Point mutations in a minibinder against thioredoxin

The target is thioredoxin from Flavobacteriaceae.

Target sequence: MTITTLERQELVTEALKNALTYADYRLLVAKHAEAFTSTGHTQTEALSNYTVLNDRRMKRWDKTLKFTQEQEEALKAYTKPVNWLVLTESWCGDAPAAVAVMHKMAQLQPAINFNLVLRDDHPQLMDAFLTNGGKAIPKLIVQDPENNAVVTSWGSRSKAAQQLVTDFKAENEAITPEFINTLQKWYNDNKGQAIVEELLEILKAFNLETQN

Starting binder sequence: QEELEDDNDLLLLLLLERLLLEALDNGDGDLEDLEAIMDALELLLMRLLQRGQETEDDEDHMEELEDMWDEFLELEDQLEEEEREEEHRHHHQ

Backbone model:
């Protein structure tokens, strides 16, 4: 069943009405980590463990994330209002890096209105923004606030991170705990650079698209 | 063999924590090397946490790592400030 362009717009617009700020999301994740629970409609020990890990990872990203001077100048030069809505959950291993980068970009450029919603609380929205048929998160939705149009989406990983996963799967039947640690090391080494560059290209494209 | 690897991981954790705390307290070391050790410690802690249920010892180690990151960032700021001051002195000679 195909969802229409208008239906996607309405789902995004409705989700934005009660979306979380980054500060709200950080408090929510910390609360769950402290309680040994997770966001989402399914509670398991594994998801609670990932939530504890992700709370710590987000603290580290908030403390250590830096952009280059060139990246900061590109953000300061961007002035077109844009809505960013990300689908996420506390237990997602790709989310800490991506969400931290999105937050820092929105801090440096207030024209970016950045909000978050939980995947399991928005099943119709998630179904409208699948990745290869899957409910992959984090998923960033980019909306033009002037007309509510969905401009594009991004996720769940940068191309570089996805290449690591694809290369590993080409030689292995399943993702292993060792590979998860390797991917996390890659995020730490990359320092968010792949993500910020891809999101800057999205901003640049959107700015050019609407100049009529 | 898995149990032996867990014991080796715990011994490595305790060693890295000791070395890192001493280096951070003394202001010794290359920032890139210290950062790499901090990253290794973080990954090791997360591997140990994933294998077992969370315990009081695991929480203590995670809190120590947070404090180490705070100390690292303070050291980074101090070294960057010292570098700027030395550059200005050299420039005015």
């Amino acid at each position: 069943m195909t969802i229409t362009t208008l239906e996607r717009q309405e789902l995004v617009t409705e989700a934005l009405k009660n979306a979380l700020t980054y500060a709200d999301y950080r408090l929510l994740v910390a609360k769950h980590a402290e309680a040994f629970t997770s966001t989402g409609h399914t509670q398991t020990e594994a998801l609670s463990n990932y939530t504890v890990l992700n709370d710590r990872r987000m603290k580290r990203w908030d403390k250590t994330l830096k952009f280059t001077q060139e990246q900061e100048e590109a953000l300061k030069a961007y002035t077109k209002p844009v809505n960013w809505l990300v689908l996420t959950e506390s237990w997602c291993g790709d989310a800490p890096a991506a969400v931290a980068v999105m937050h820092k970009m929105a801090q440096l450029q207030p024209a970016i209105n950045f909000n978050l919603v939980l995947r399991d609380d928005h099943p119709q929205l998630m179904d409208a923004f699948l990745t290869n048929g899957g409910k992959a998160i984090p998923k960033l939705i980019v909306q033009d606030p002037e007309n509510n149009a969905v401009v594009t989406s991004w996720g769940s990983r940068s191309k570089a991170a996805q290449q690591l996963v694809t290369d590993f799967k080409a030689e292995n039947e399943a993702i292993t705990p060792e590979f998860i640690n390797t991917l996390q090391k890659w995020y730490n080494d990359n320092k968010g650079q792949a993500i910020v560059e891809e999101l800057l290209e999205i901003l640049k494209a959107f700015n050019l698209e609407t100049q009529n | 063999q898995e149990e032996l690897e867990d014991d080796n991981d715990l011994l490595l954790l305790l060693l890295l924590e000791r070395l890192l705390l001493e280096a951070l307290d003394n202001g010794d070391g290359d920032l890139e090397d210290l950062e790499a050790i901090m990253d290794a410690l973080e990954l090791l802690l997360m591997r140990l946490l994933q294998r077992g249920q969370e315990t009081e010892d695991d929480e203590d180690h995670m809190e120590e790592l947070e404090d180490m990151w705070d100390e690292f960032l303070e050291l980074e700021d101090q070294l960057e400030e010292e570098e700027r001051e030395e550059e200005h002195r050299h420039h005015h000679q």

All structures and binding effects described here are computed estimates that only experiment could confirm.

The first mutant carries E66D. In the starting design, Glu66 on helix 3 of the binder lies against the target's Arg56 and forms a salt bridge with it. With this mutation, predicted binding drops. The mutant cannot be placed reliably on the target, so its contacts are unknown. Aspartate keeps the charge but is one methylene shorter, which suggests that the pairing with Arg56 depends on reach. The starting design remains the incumbent, the best design so far and the one on which each new mutation is made.

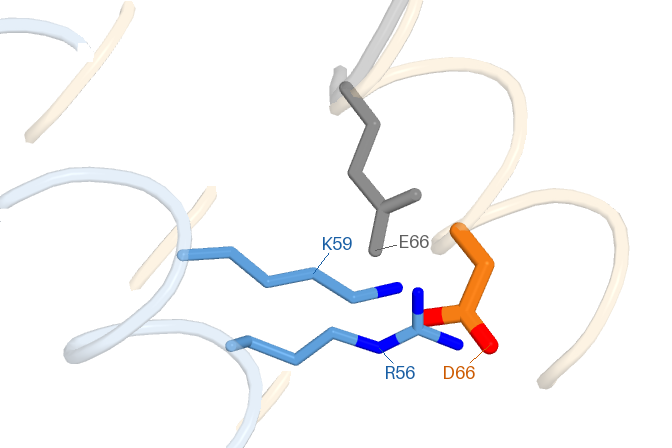
E66D is laid onto the earlier design's pose near target Arg56 and Lys59, with the old side chain in gray, the new one in orange and target residues in blue. These views use one predicted model apiece and draw its polar contacts as dashes; the text counts only contacts that most of the models share.

L43Y changes Leu43 on binder helix 2, which only grazes the target's Asn181. Predicted affinity for this mutant goes up. Tyr43 rests against Asn181, and elsewhere the binder's Arg84 gains a salt bridge to target Glu72. The ring probably makes a fuller contact than leucine did, although the distant salt bridge may also contribute. This mutant becomes the incumbent.

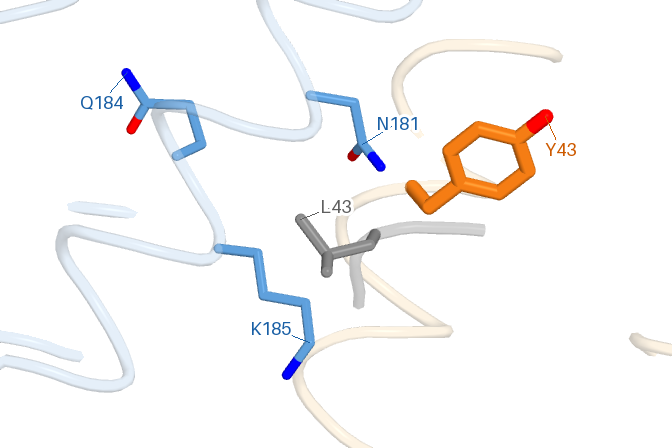
L43Y is shown with target Asn181, Gln184 and Lys185.

E42Y alters the neighbouring binder residue, Glu42, which forms salt bridges with the target's Arg57 and Arg60 and a hydrogen bond to its Asn188. Set against the incumbent, the mutant's computed affinity comes out far behind. No dependable bound arrangement emerges. A carboxylate is well suited to sitting between arginines, and the likely explanation is that a bulky, neutral ring cannot take over its polar interactions.

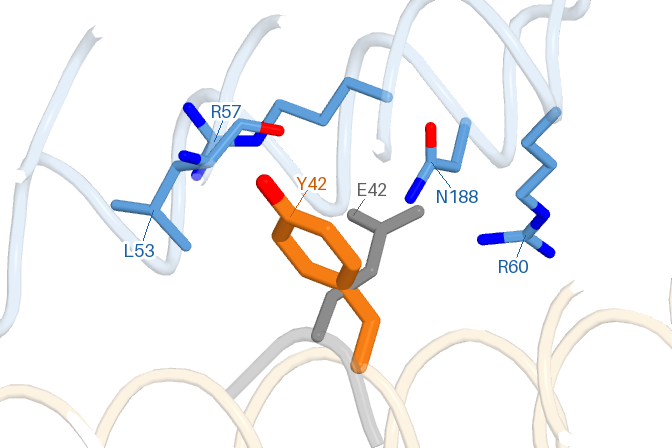
E42Y is laid onto the earlier design's pose among target Leu53, Arg57, Arg60 and Asn188.

E80V replaces Glu80 on binder helix 3, a salt-bridge partner of the target's Lys191. The prediction for this mutant is a gain in binding. Val80 nestles against target Thr64 and Lys66, while the link to Lys191 disappears, as does a salt bridge between binder Asp77 and target Lys66. Threonine's methyl group and lysine's hydrocarbon stem both offer nonpolar surface, and covering it appears to be worth more here than the lost charge pairs. E80V is carried forward with L43Y.

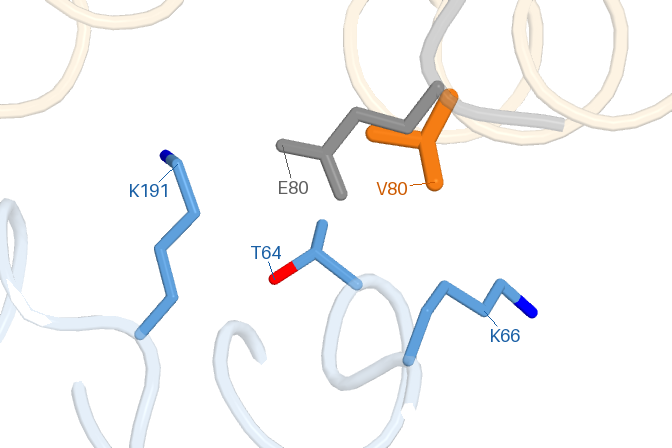
E80V is shown with target Thr64, Lys66 and Lys191.

E42S puts a small polar residue in place of binder Glu42, the partner of target Arg57, Arg60 and Asn188. The modelled result is a large regression from the incumbent, and the mutant finds no convincing position on the target. Since small serine fares as poorly as large tyrosine, crowding alone cannot account for both. The shared cause is more likely the loss of the carboxylate.

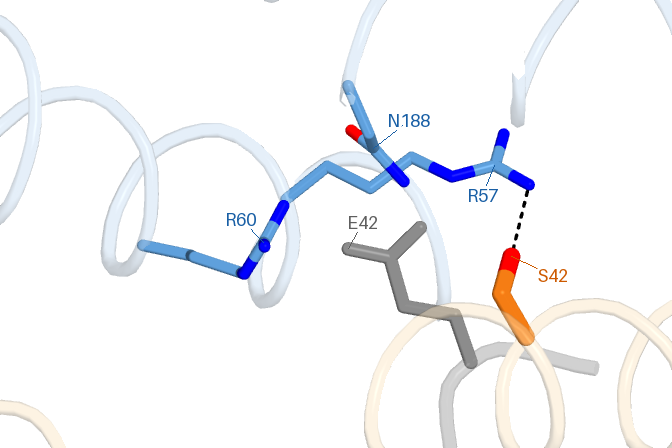
E42S is shown with target Arg57, Arg60 and Asn188.

E35A trims Glu35 on binder helix 2, which has a salt bridge to target Lys191 and a backbone hydrogen bond to target Arg60. If this mutation is applied, binding is expected to stay about flat. Ala35 keeps the hydrogen bond, which needs no particular side chain, and gives up the salt bridge. That bridge apparently contributes little, as is common for charge pairs exposed to water. The incumbent keeps Glu35.

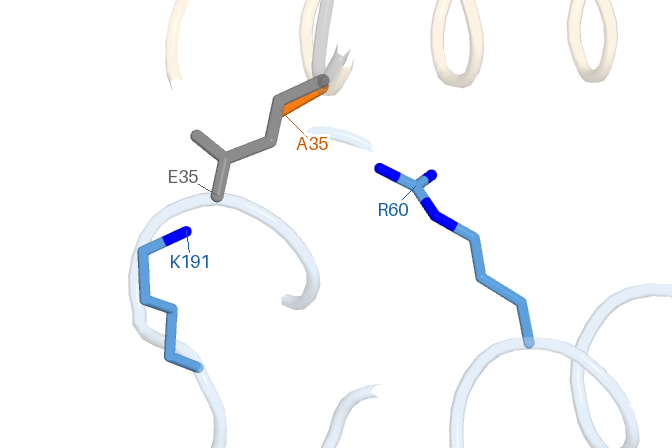
E35A is shown with target Arg60 and Lys191.

E74R reverses the charge of Glu74 on binder helix 3, which pairs with the target's Lys63. Predicted binding drops sharply, and there is no trustworthy model of the complex to inspect. The mutation removes a salt bridge and would put a positive group near a lysine, so either lost attraction or new repulsion could be responsible.

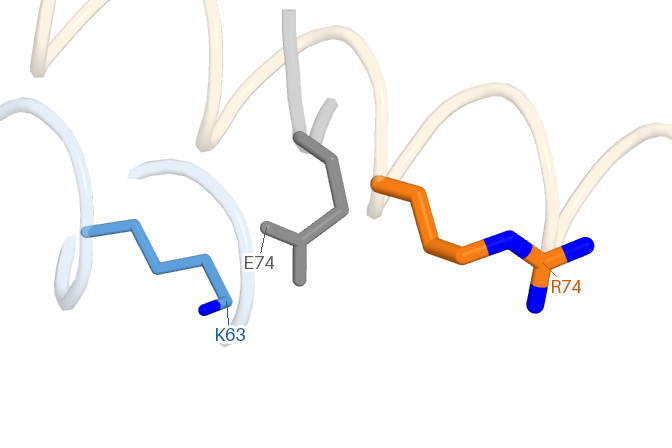
E74R is laid onto the earlier design's pose beside target Lys63.

E76L acts on Glu76 of binder helix 3, which forms a salt bridge with target Arg60 and leans on target Thr64. Predicted affinity for the mutant goes down. Leu76 still touches Thr64 but cannot pair with the arginine. Unlike valine at binder position 80, this hydrophobic residue finds no new partner in exchange for the charge, which probably explains the loss. Glu76 stays.

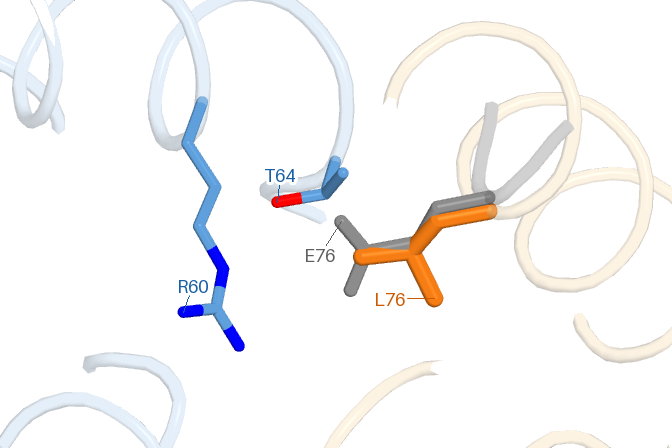
E76L is shown with target Arg60 and Thr64.

E35Q substitutes a neutral amide of similar size for binder Glu35, whose backbone bonds to target Arg60 and whose side chain pairs with target Lys191. In computed affinity, the mutant comes out about even with the incumbent. Gln35 makes only glancing contact with those target residues. As with alanine, weakening the interactions here seems to cost little, and the mutation is not adopted.

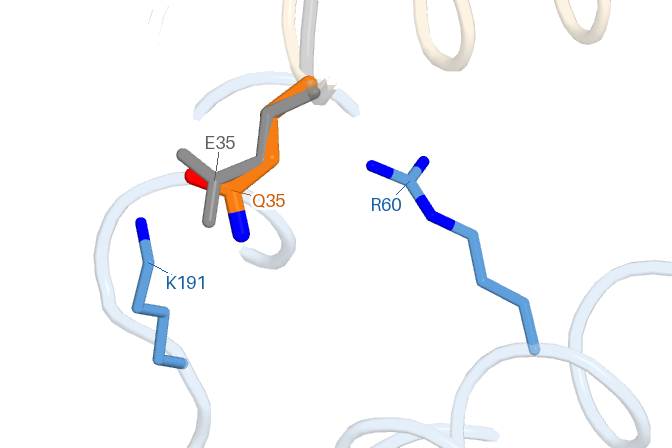
E35Q is shown with target Arg60 and Lys191.

E74K places a lysine where binder Glu74 forms its salt bridge to target Lys63. The prediction is a large loss of binding, with the placement of the binder left uncertain. Lysine and arginine differ in shape but give the same result, pointing to the change in charge more than to a peculiarity of either side chain.

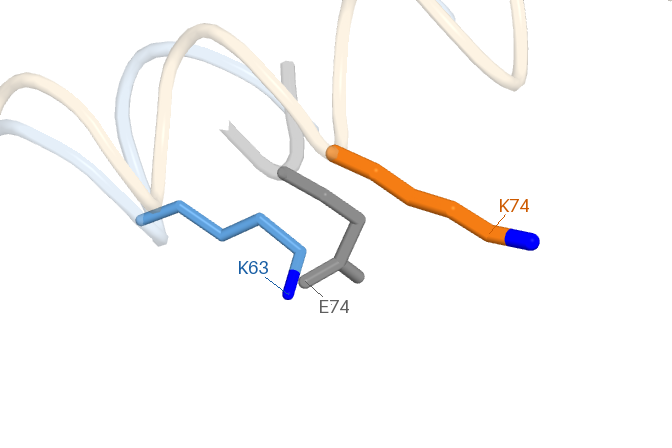
E74K is laid onto the earlier design's pose beside target Lys63.

E81D shortens Glu81 on binder helix 3, which forms a salt bridge with the target's Lys66. The modelled result is essentially no change from the incumbent, which is retained. Asp81 still reaches Lys66, perhaps because the flexible lysine can adjust to a shorter partner. The same substitution was unfavorable at binder position 66, so whether a mutation is conservative depends on its setting.

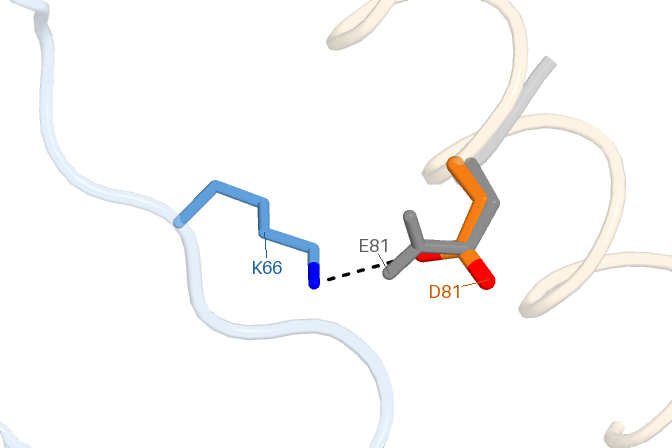
E81D is shown with target Lys66.

E74Y exchanges binder Glu74, the partner of target Lys63, for an uncharged aromatic residue. With this mutation, binding is expected to go down steeply, and again no reliable complex is obtained. Tyrosine brings no positive charge, so repulsion cannot be the whole explanation at this position. The simplest inference covering arginine, lysine and tyrosine is that the acidic side chain itself matters.

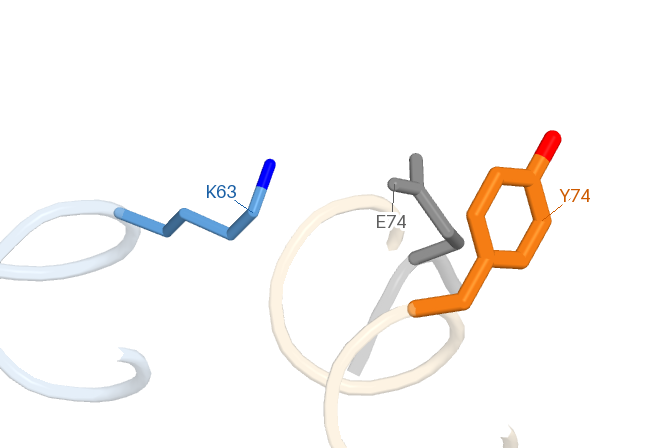
E74Y is laid onto the earlier design's pose beside target Lys63.

L45Y enlarges Leu45 on binder helix 2, which sits against the target's Leu53 and Arg56. Predicted binding drops. Tyr45 keeps those partners and also reaches target Val52, but the binder's Leu49, one turn along the helix, loses its contact with Leu53. The ring may gain its extra surface by disturbing a neighbour's fit in this hydrophobic patch. Leu45 is kept.

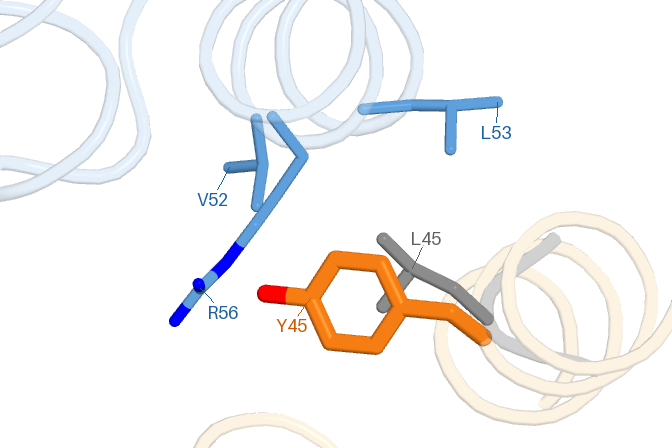
L45Y is shown with target Val52, Leu53 and Arg56.

E35D keeps the charge of binder Glu35 on a shorter side chain, at the site of the backbone hydrogen bond to target Arg60 and the salt bridge to target Lys191. Predicted affinity goes down. Asp35 forms salt bridges with both Arg60 and Lys191, and the backbone bond is gone. These contacts do not readily explain the result, since glutamine also lacked that bond without penalty. Aspartate's poor helix-forming tendency, compared with glutamate, alanine and glutamine, is one possible cause. The incumbent stands.

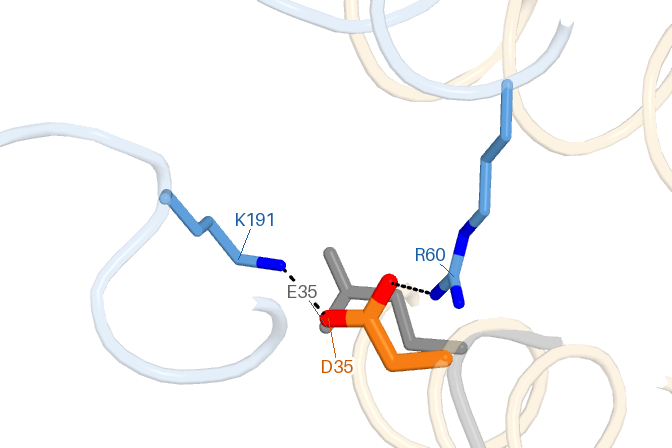
E35D is shown with target Arg60 and Lys191.

Y43I revisits binder position 43, where the tyrosine introduced earlier rests on target Asn181. Set against the incumbent, the mutant's computed affinity comes out ahead. Ile43 maintains that contact, and the other differences lie elsewhere. Binder Met46 now meets target Asn49 and Tyr50, and binder Trp69 meets target Arg60, while binder Leu49 loses touch with target Leu53. Both tyrosine and isoleucine engage Asn181 more fully than the original leucine, and the more compact isoleucine may also let the helices settle more favorably. The new incumbent carries Ile43 and Val80.

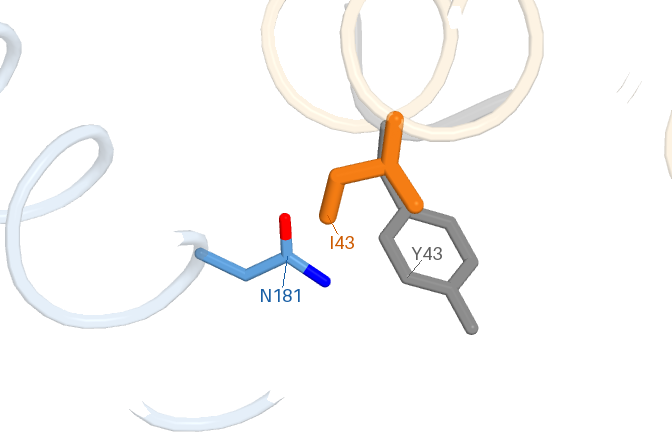
Y43I is shown with target Asn181.

R84Y replaces Arg84 on binder helix 3, which has a salt bridge to target Glu72 and a hydrogen bond to the backbone of target Phe67. The prediction is a gain in binding. Tyr84 gives up those interactions, lies against target Lys66 and Glu72, and forms a hydrogen bond with Glu72. The binder's His88 also gains contact with target Gln69. Tyrosine plausibly suits the site because it offers a broad packing surface along with a polar tip, and removing a positive charge near Lys66 may help. R84Y joins the incumbent.

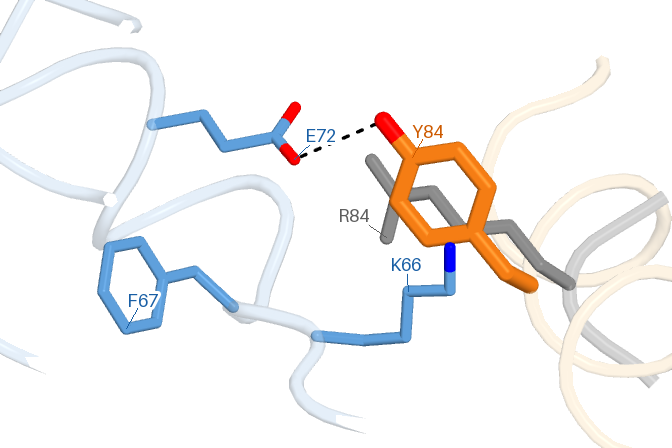
R84Y is shown with target Lys66, Phe67 and Glu72.

L21I changes Leu21 on binder helix 1, which has no persistent contact with the target. The modelled result is about level with the incumbent. Ile21 makes no lasting contact either, and a swap between similar residues away from the interface would be expected to matter little. The mutation is not carried forward.

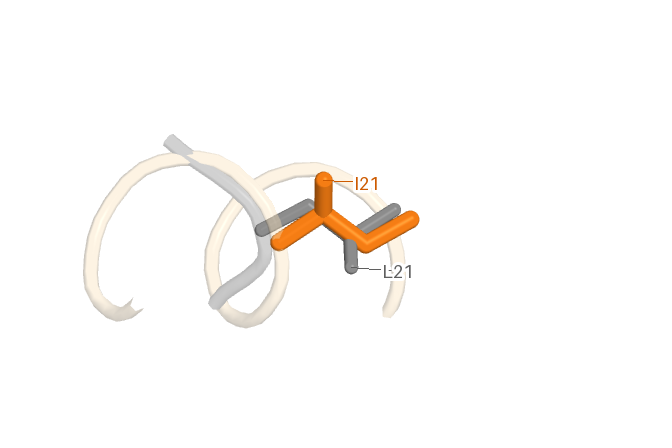
L21I is shown with no target residue close enough to be drawn.

The best design overall is therefore the one obtained with R84Y. It differs from the start by L43I, E80V and R84Y, its interface is modelled with confidence, and its predicted binding is far better than that of the starting design.

Final binder sequence: QEELEDDNDLLLLLLLERLLLEALDNGDGDLEDLEAIMDALEILLMRLLQRGQETEDDEDHMEELEDMWDEFLELEDQLVEEEYEEEHRHHHQ

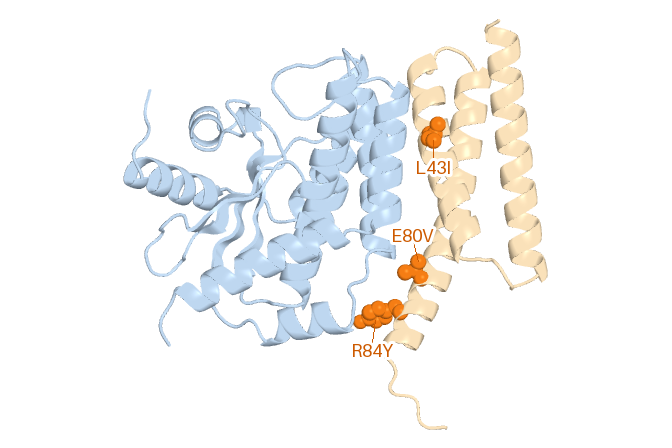
The whole final complex is shown with the target in pale blue, the binder in pale orange and the side chains that differ from the start as orange spheres.

Against this target, the predictions favor a binder whose helices 2 and 3 present acidic side chains to a surface rich in arginine and lysine. The strongest preferences are for binder Glu42, facing target Arg57, Arg60 and Asn188, and for binder Glu74. The latter pairs with target Lys63 in an earlier incumbent, although that bridge is not among the final design's contacts, so its exact role is less certain. Glutamate is also preferred to aspartate at binder position 66, beside target Arg56, and to leucine at position 76, beside target Arg60. Binder position 81 accepts either acid, and position 35 accepts alanine or glutamine. The binder's Asp39, Asp70 and Asp77 form further salt bridges, but their importance is untested.

Around these charges, the predictions favor well-fitted packing residues. On the binder, these are isoleucine at 43 against target Asn181, valine at 80 against target Thr64 and Lys66, and tyrosine at 84 against target Lys66 and Glu72. Binder Leu45, together with the unvaried Met46 and Leu49, covers the patch around target Val52 and Leu53. The changes to avoid are removing the acid at binder position 42, 74 or 76, shortening it at 35 or 66, and putting tyrosine at 45. Among these mutants, giving up a salt bridge improves predicted binding only where the replacement gains packing of its own.